Substitutions in a minibinder against small ubiquitin-related modifier

The target is small ubiquitin-related modifier (SUMO).

Target sequence: MADGKAKEGVKTENNEHINLKVAGQDGSVVQFKIKRHTPLSKLMKAYCERQGLSMRQIRFRFDGQPINETDTPSQLEMEDEDTIDVFQQQTGGSPL

Starting binder sequence: SNEEEEEERRILKIIFRILARMLQILDRMIRETKDGGERKILERMAEILDRAFQIVFDKLYNDD

The predicted pose of the binder on its target:
Amino acid sequence: MADGKAKEGVKTENNEHINLKVAGQDGSVVQFKIKRHTPLSKLMKAYCERQGLSMRQIRFRFDGQPINETDTPSQLEMEDEDTIDVFQQQTGGSPL
Amino acid sequence: SNEEEEEERRILKIIFRILARMLQILDRMIRETKDGGERKILERMAEILDRAFQIVFDKLYNDD
């Protein structure tokens, strides 16, 4: 059994780009190619610029968890073709 | 060289904002068009501009 080697050693691409999809509630998808160490805040700001949205109006989530300003794809263990979800920020509105 | 890099980044940020604005306009035109042929042309234009937007994003924000 030649399983003594780290399998991730061949697949570990710490500085490689990955493709991330940003999915809006309107069904839109914007793709970004980003390095695994680039702060996701850069992607979030670029998305807002691309879509004409304000960071105050929306929130970004990955695997149901909020994305923090300093998070990177590496820190969140994102893989190629993963999806970031965009949600409307709720501010004192009706729950209906 | 540091001043030249800062100026290049300023220019890239301007291009980035222009591309984003153009894509916003194209997205609106695609939503509003009633003609399937016109929609396909607009969608191809948006694909080209989105590719340019991604290239500029990479240059600005994906550093070592």

Every structure and every effect on binding described here is a computed estimate, plausible perhaps, but not measured.

1. Problem: How would you describe the impact of the binder substitution Gln54Val on binding? Solution: Negative, the prediction says. Gln54, on the binder's second helix, hydrogen-bonds to the backbone of target Gln31 and rests against target Phe32. Valine only grazes target Gln31 and Lys33. Its short, branched side chain apparently gives up the hydrogen bond without reaching far enough to offer good packing in exchange. The starting design remains the running best.

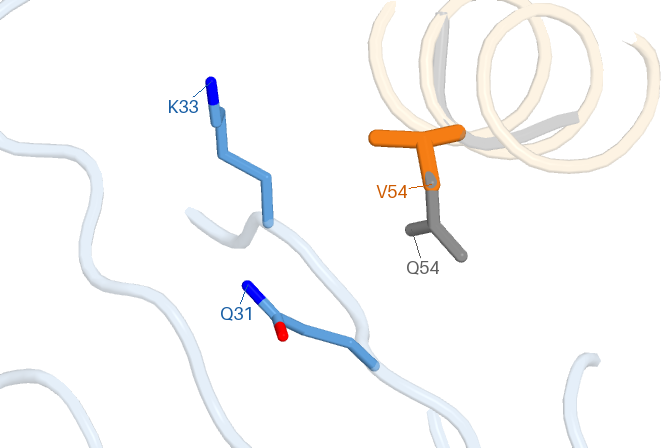
Gln54Val near target Gln31 and Lys33, with the old binder laid onto the new pose, the old side chain gray, the new one orange and target residues blue. The close-ups each come from a single predicted structure, whose polar contacts are dashed; the description keeps to bonds found in a majority of the models.

2. Problem: With Asp50Glu+Asp58Thr, does the binder become less sticky toward the target? Solution: No, it is predicted to become stickier. Both positions lie on the second helix. Glu50 keeps the salt bridge that aspartate makes with target Arg50, using a side chain one carbon longer. Thr58 trades a hydrogen bond to target His17 for one to the backbone of target Lys33. Nearby, binder Gln54 settles against target Gln31, and binder Asn62 against target His17. Either the extra reach or the new backbone bond could help, and both substitutions enter the running best.

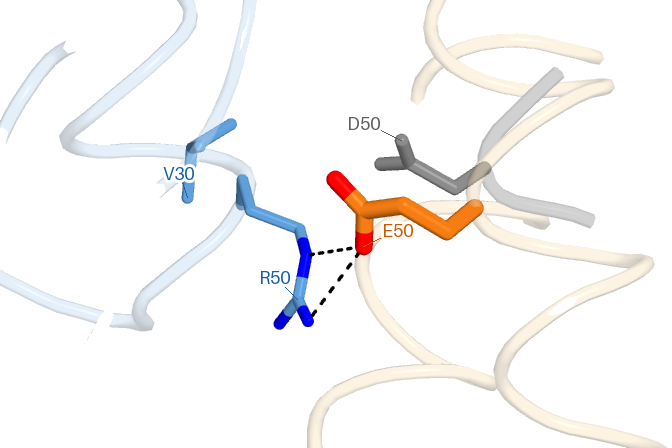
Asp50Glu beside target Val30 and Arg50.

3. Problem: If we introduce Leu23Gly+Gln24Asn, should we expect the binder to improve? Solution: No, expect a steep decline. On the first helix, Leu23 lies against target Arg50, whereas glycine offers that residue only a backbone hydrogen bond. Binder Gln24 bonds to the backbone of target Glu49 and touches target Gln51 and Gly52, while the shorter asparagine bonds only to the Gln51 backbone. Both positions lose packing, and glycine may also loosen the helix, so this trial cannot divide the blame.

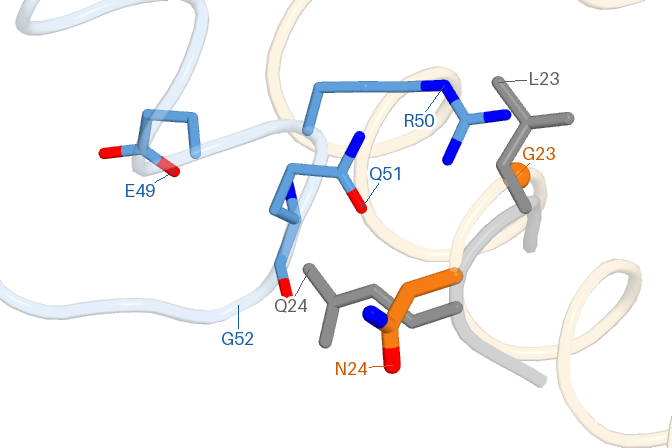
Leu23Gly+Gln24Asn with target Glu49, Arg50, Gln51 and Gly52.

4. Problem: Does the Phe16Met+Gln54Leu variant gain or lose affinity compared with the running best? Solution: Neither; predicted affinity is roughly conserved. Phe16, on the first helix, covers target Ala46 and Glu49, which methionine merely brushes. Leu54 gives up glutamine's hydrogen bond but spreads across target Val30, Gln31 and Phe32. Binder Phe53 gains contact with target Ala46, while binder Thr58 loses its bond to target Lys33. Gains and losses seem to cancel, and the running best is unchanged.

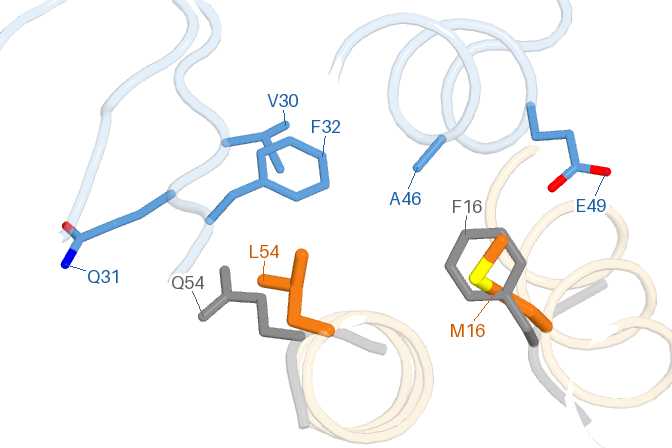
Phe16Met+Gln54Leu with target Val30, Gln31, Phe32, Ala46 and Glu49.

5. Problem: Does Leu23His+Asn62His disrupt the binder's association with the target? Solution: Yes, the modelled association is severely disrupted. His23 still leans on target Arg50 and adds a hydrogen bond to it, but binder Asp27 loses its salt bridge to that arginine. Late in the second helix, Asn62 touches target His17, Ile34 and Lys35 and bonds to the backbones of Lys33 and Lys35. His62 manages only a backbone hydrogen bond with Lys35. Either loss may outweigh the contacts gained elsewhere, such as binder Phe57 meeting target Ile34. The pair is dropped.

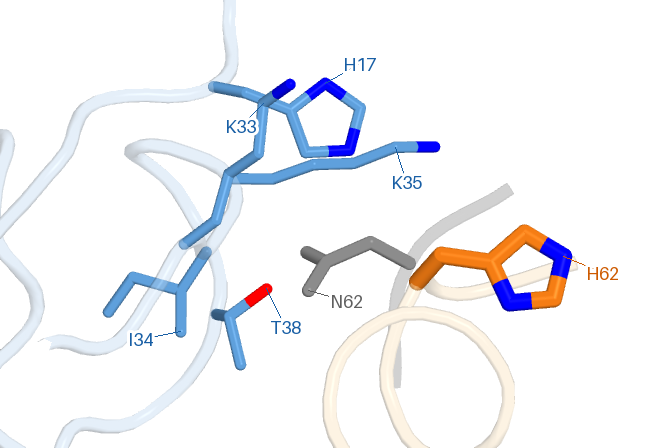
Asn62His among target His17, Lys33, Ile34, Lys35 and Thr38.

6. Problem: What is the net effect on binding when the running best is altered by Gln24His+Thr58Trp? Solution: A predicted net loss. His24 touches target Gln51 and bonds to its backbone, abandoning target Glu49 and Gly52. Trp58 lies across target His17, Lys33, Ile34 and Lys35 but lacks threonine's bond to the Lys33 backbone, and binder Asn62 loses touch with His17. The added bulk seems not to repay the loss of well-placed hydrogen bonds, though either substitution could be responsible. Neither is kept.

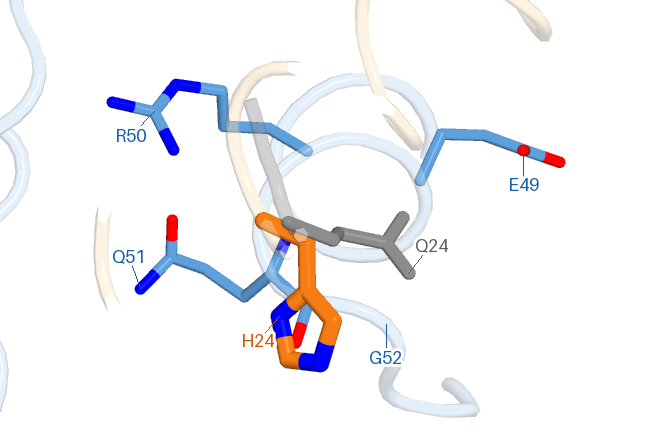
Gln24His beside target Glu49, Arg50, Gln51 and Gly52.

7. Problem: How would you describe the impact of Ala20Gly+Glu50Asp? Solution: Negative for predicted binding. Ala20, on the first helix, sits against target Glu49, while glycine hardly reaches Glu49 or Arg50. Returning binder position 50 to aspartate preserves the salt bridge with target Arg50. Losing alanine's methyl group plausibly costs packing and helix stability, but the shorter acid may contribute too. The running best keeps Ala20 and Glu50.

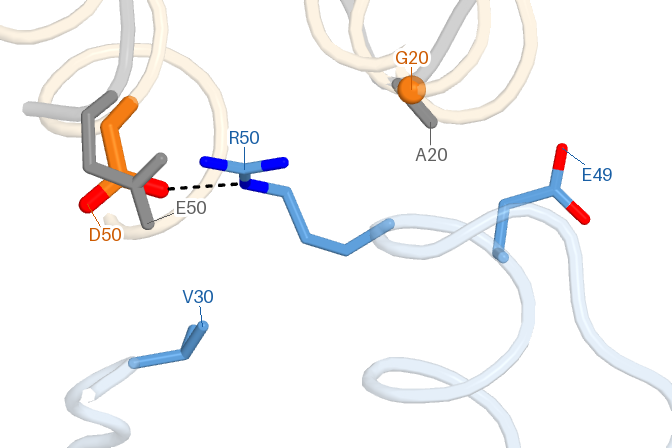
Ala20Gly+Glu50Asp with target Val30, Glu49 and Arg50.

8. Problem: With Phe16Met alone, does the binder become less sticky? Solution: No, it is computed to be about equally sticky. Methionine finds no lasting contact to replace phenylalanine's with target Ala46 and Glu49. However, binder Arg17 forms a salt bridge with Glu49, and binder Phe53 reaches Ala46, so neighbors appear to compensate. Binder Gln54 also stops packing against target Gln31, and binder Thr58 loses its bond to target Lys33. The running best stands.

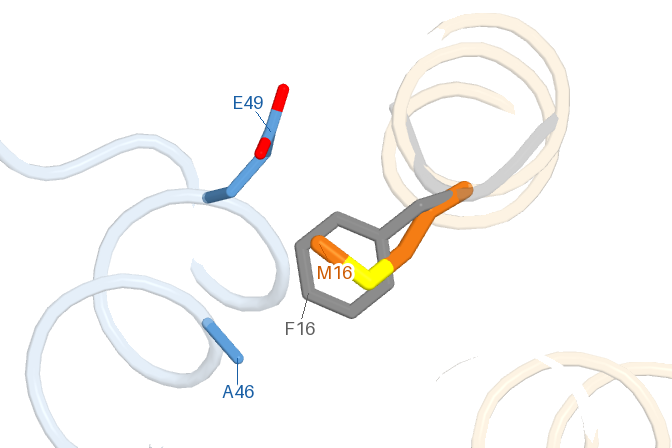
Phe16Met near target Ala46 and Glu49, with the old binder laid onto the new pose.

9. Problem: If we introduce Phe53Glu+Asn62Tyr, should we expect an improvement? Solution: No, expect a large decline. Phe53, on the second helix, nestles against target Phe32 and Arg50, and binder Asn62 holds the target backbone at Lys33 and Lys35. The variant cannot be placed reliably on the target, so there are no new contacts to interpret. A charge replacing an aromatic ring and a large ring replacing a compact amide are both plausible liabilities. The pair is set aside.

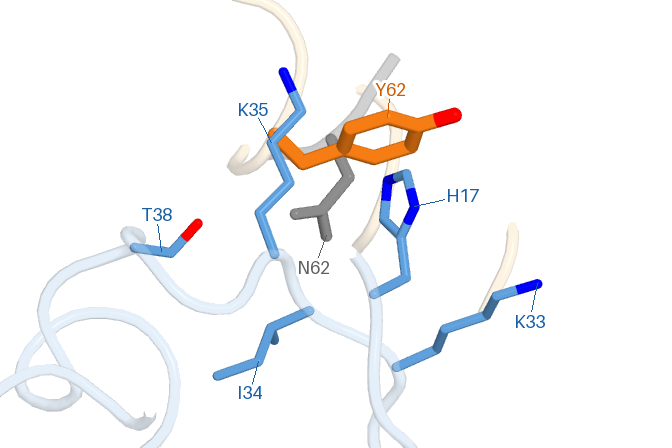
Asn62Tyr with target His17, Lys33, Ile34, Lys35 and Thr38.

10. Problem: Does Gln54Leu+Tyr61Asp gain or lose affinity relative to the running best? Solution: It gains predicted affinity. Leu54 exchanges the hydrogen bond to target Gln31 for packing across Gln31 and Phe32. Tyr61, on the second helix, simply leans on target Lys42, whereas aspartate forms a salt bridge with it and hydrogen-bonds to target Thr38 and the Lys35 backbone. Binder Asp64 also pairs with Lys42, and binder Asn62 now bonds to target His17, releasing target Lys33 and Ile34. An acid seems well suited to this lysine-bearing patch, although Tyr61Asp is not tested alone. Both substitutions join the running best.

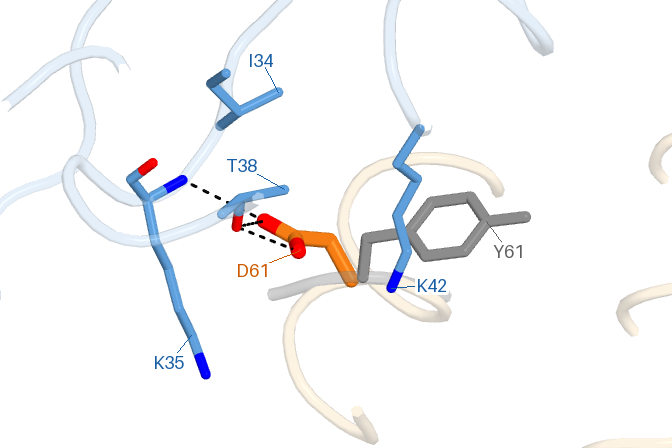
Tyr61Asp beside target Ile34, Lys35, Thr38 and Lys42.

11. Problem: Does Ala20Met+Asp61His disrupt association with the target? Solution: Yes, and badly, according to the prediction. No trustworthy arrangement of the complex emerges, so contacts cannot explain the result. Methionine may crowd the spot where Ala20 meets target Glu49, and histidine removes the negative charge that Asp61 presents to target Lys42. Neither is carried forward.

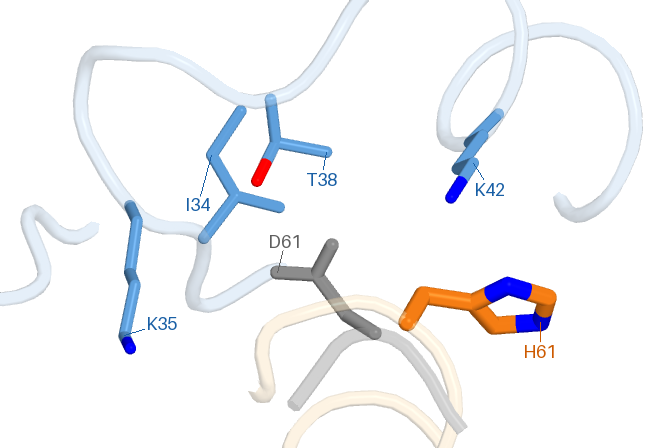
Asp61His with target Ile34, Lys35, Thr38 and Lys42.

12. Problem: What is the net effect of Gln24Asn on its own? Solution: A large net loss in computed binding. As in trial 3, asparagine bonds to the backbone of target Gln51 instead of Glu49 and gives up the packing against target Gln51 and Gly52. This time the substitution is isolated. The amide group is the same and the side chain just one carbon shorter, which suggests that reach matters greatly here. Gln24 stays.

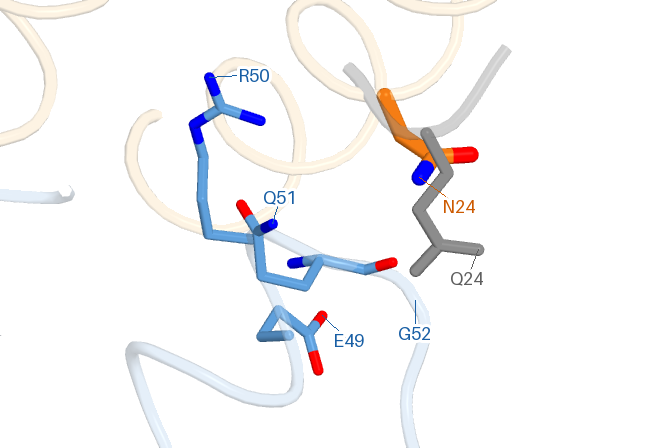
Gln24Asn beside target Glu49, Arg50, Gln51 and Gly52.

13. Problem: How would you describe the impact of Phe53Ile+Leu60Lys on binding? Solution: Strongly negative, by prediction. Leu60, on the second helix, has no persistent target contact, while binder Phe53 engages target Phe32 and Arg50. The variant's placement is too uncertain to read. Together with trial 9, this hints that position 53 needs its aromatic ring, but both trials carry a second substitution. The running best is retained.

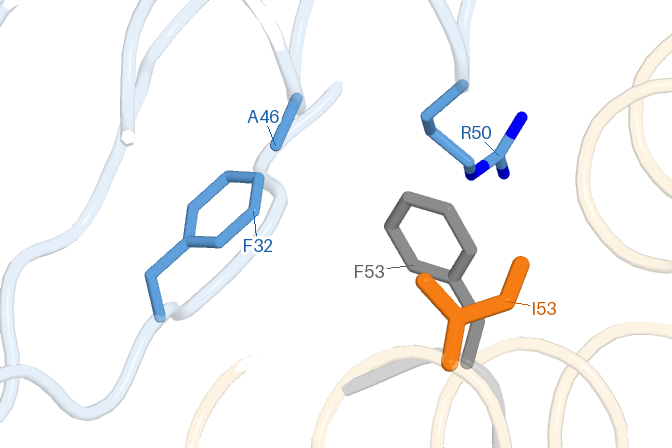
Phe53Ile near target Phe32, Ala46 and Arg50, with the variant laid onto the earlier design's pose.

14. Problem: With Phe16Met in the present running best, does the binder become less sticky? Solution: No, it is now predicted to be stickier. Met16 keeps contact with target Ala46 and lets go of Glu49. Binder Glu50 and Leu54 both reach target Val30, while binder Phe53 leaves target Phe32 and binder Asn62 stops packing against target Lys35. The same substitution is neutral in trial 8, and in trial 4 alongside Leu54. Its value therefore seems to depend on context, perhaps on how Asp61 seats the binder. Met16 is carried forward.

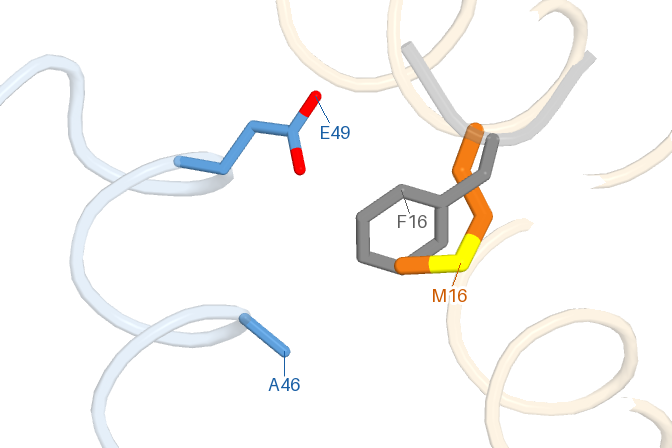
Phe16Met beside target Ala46 and Glu49.

15. Problem: If we introduce Arg9Lys+Glu32Ala, should we expect the binder to improve? Solution: No, expect no meaningful change. Both positions are on the first helix, and neither holds a contact with the target before or after. Swapping one basic residue for another and removing an acid probably matter little away from the interface. The pair is not adopted.

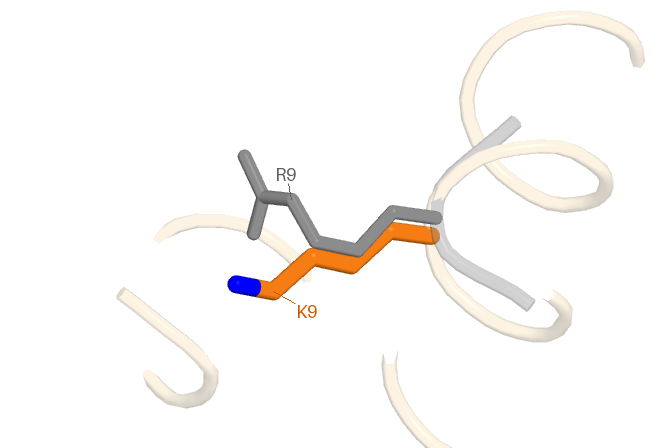
Arg9Lys, with no target residue close enough to draw.

16. Problem: Does the Glu38Leu variant gain or lose affinity? Solution: Neither; modelled affinity stays about the same. This second-helix position changes from charged to hydrophobic, but neither side chain engages the target, so leucine presumably has nothing there to grip. The running best keeps Glu38.

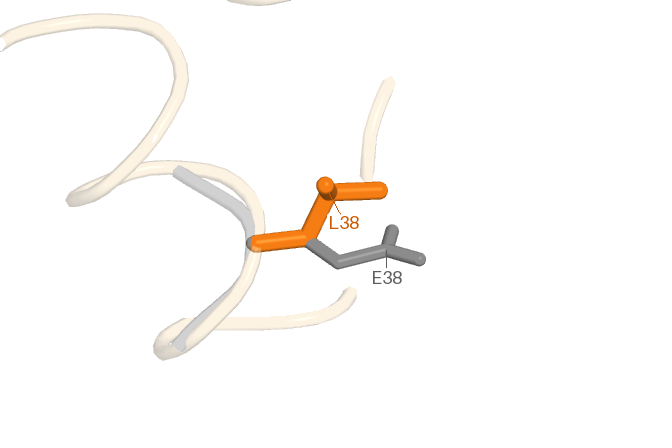
Glu38Leu, with no target residue near enough to show.

17. Problem: Does Ile15Met+Ile25Thr disrupt association? Solution: No, predicted association is essentially unaffected. Neither these first-helix isoleucines nor their replacements make sustained contact with the target. The binder appears to tolerate a more flexible side chain at one site and a more polar one at the other. The running best is unchanged.

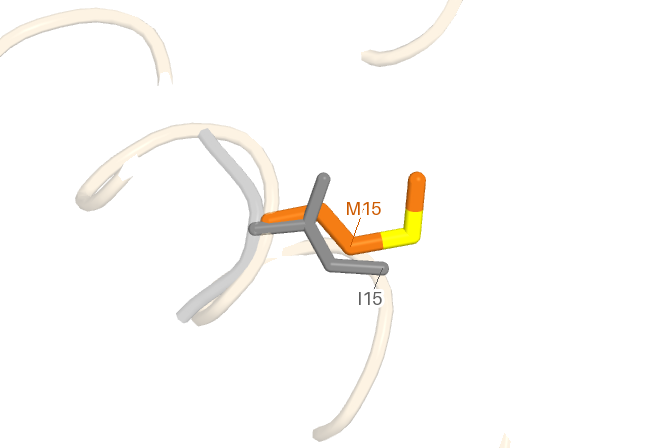
Ile15Met, with no target residue within drawing distance.

18. Problem: What is the net effect on binding of Ile11Arg+Lys13Arg? Solution: No appreciable net effect is predicted. Both first-helix positions lack stable target contacts before and after, so the added positive charge apparently finds no partner. Neither substitution is kept.

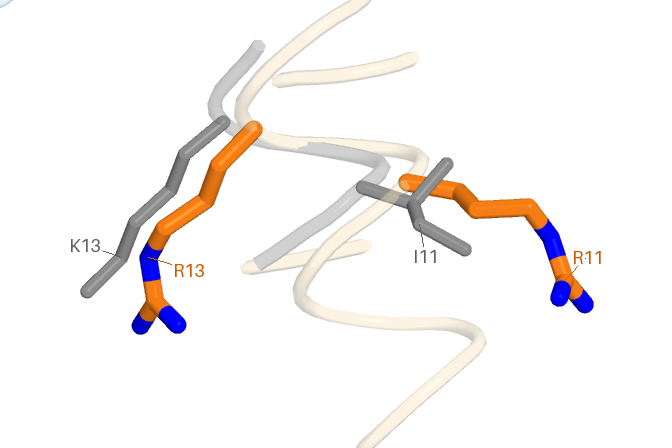
Ile11Arg+Lys13Arg, with no target residue close enough to appear.

The overall best design comes from trial 14 and carries Phe16Met+Asp50Glu+Gln54Leu+Asp58Thr+Tyr61Asp. It is predicted to bind far better than the starting design, and its interface is modelled with confidence.

Final binder sequence: SNEEEEEERRILKIIMRILARMLQILDRMIRETKDGGERKILERMAEILERAFLIVFTKLDNDD

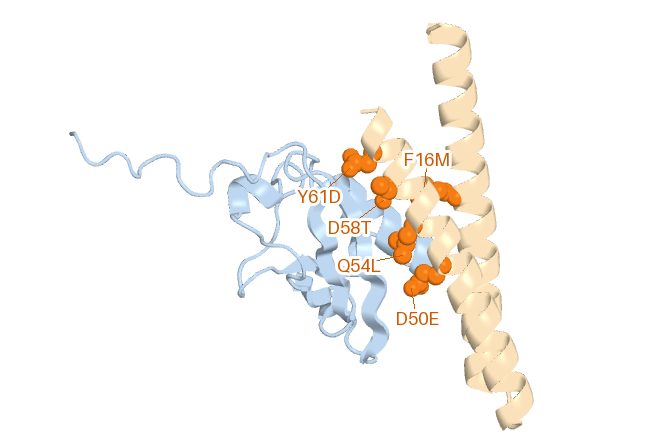
The whole final complex, with the target pale blue, the binder pale orange and the side chains that differ from the start as orange spheres.

What, then, does this target want from a binder? Along the target's helix, the predictions favor surrounding Arg50 with the binder acids Asp27 and Glu50 and the hydrophobic Leu23 and Phe53. They also favor a small alanine at binder position 20 and a full-length glutamine at 24, which reaches the backbone of target Glu49. Methionine at 16 helps only once the other substitutions are in place.

Along the target's strand, the favored design lays binder Leu54 over target Val30, Gln31 and Phe32. Binder Phe57, never varied, spans strand and helix, from target Phe32 and Ile34 to Lys42, Leu43 and Ala46. Compact polar side chains follow: binder Thr58 bonds to the backbone of target Lys33, and binder Asn62 to target His17. Acids suit the far end, where, in the final model, binder Asp61 bonds to target Lys35 and Thr38 and binder Asp64 supplies the salt bridge to target Lys42.

The predictions argue most directly against asparagine at binder position 24 and valine at 54. On evidence from pairs alone, they also discourage glycine at 20 or 23, methionine at 20, histidine at 23, 24 or 61, bulky rings at 58 or 62, and replacing Phe53. The substitutions tried away from the interface leave predicted binding about where it is.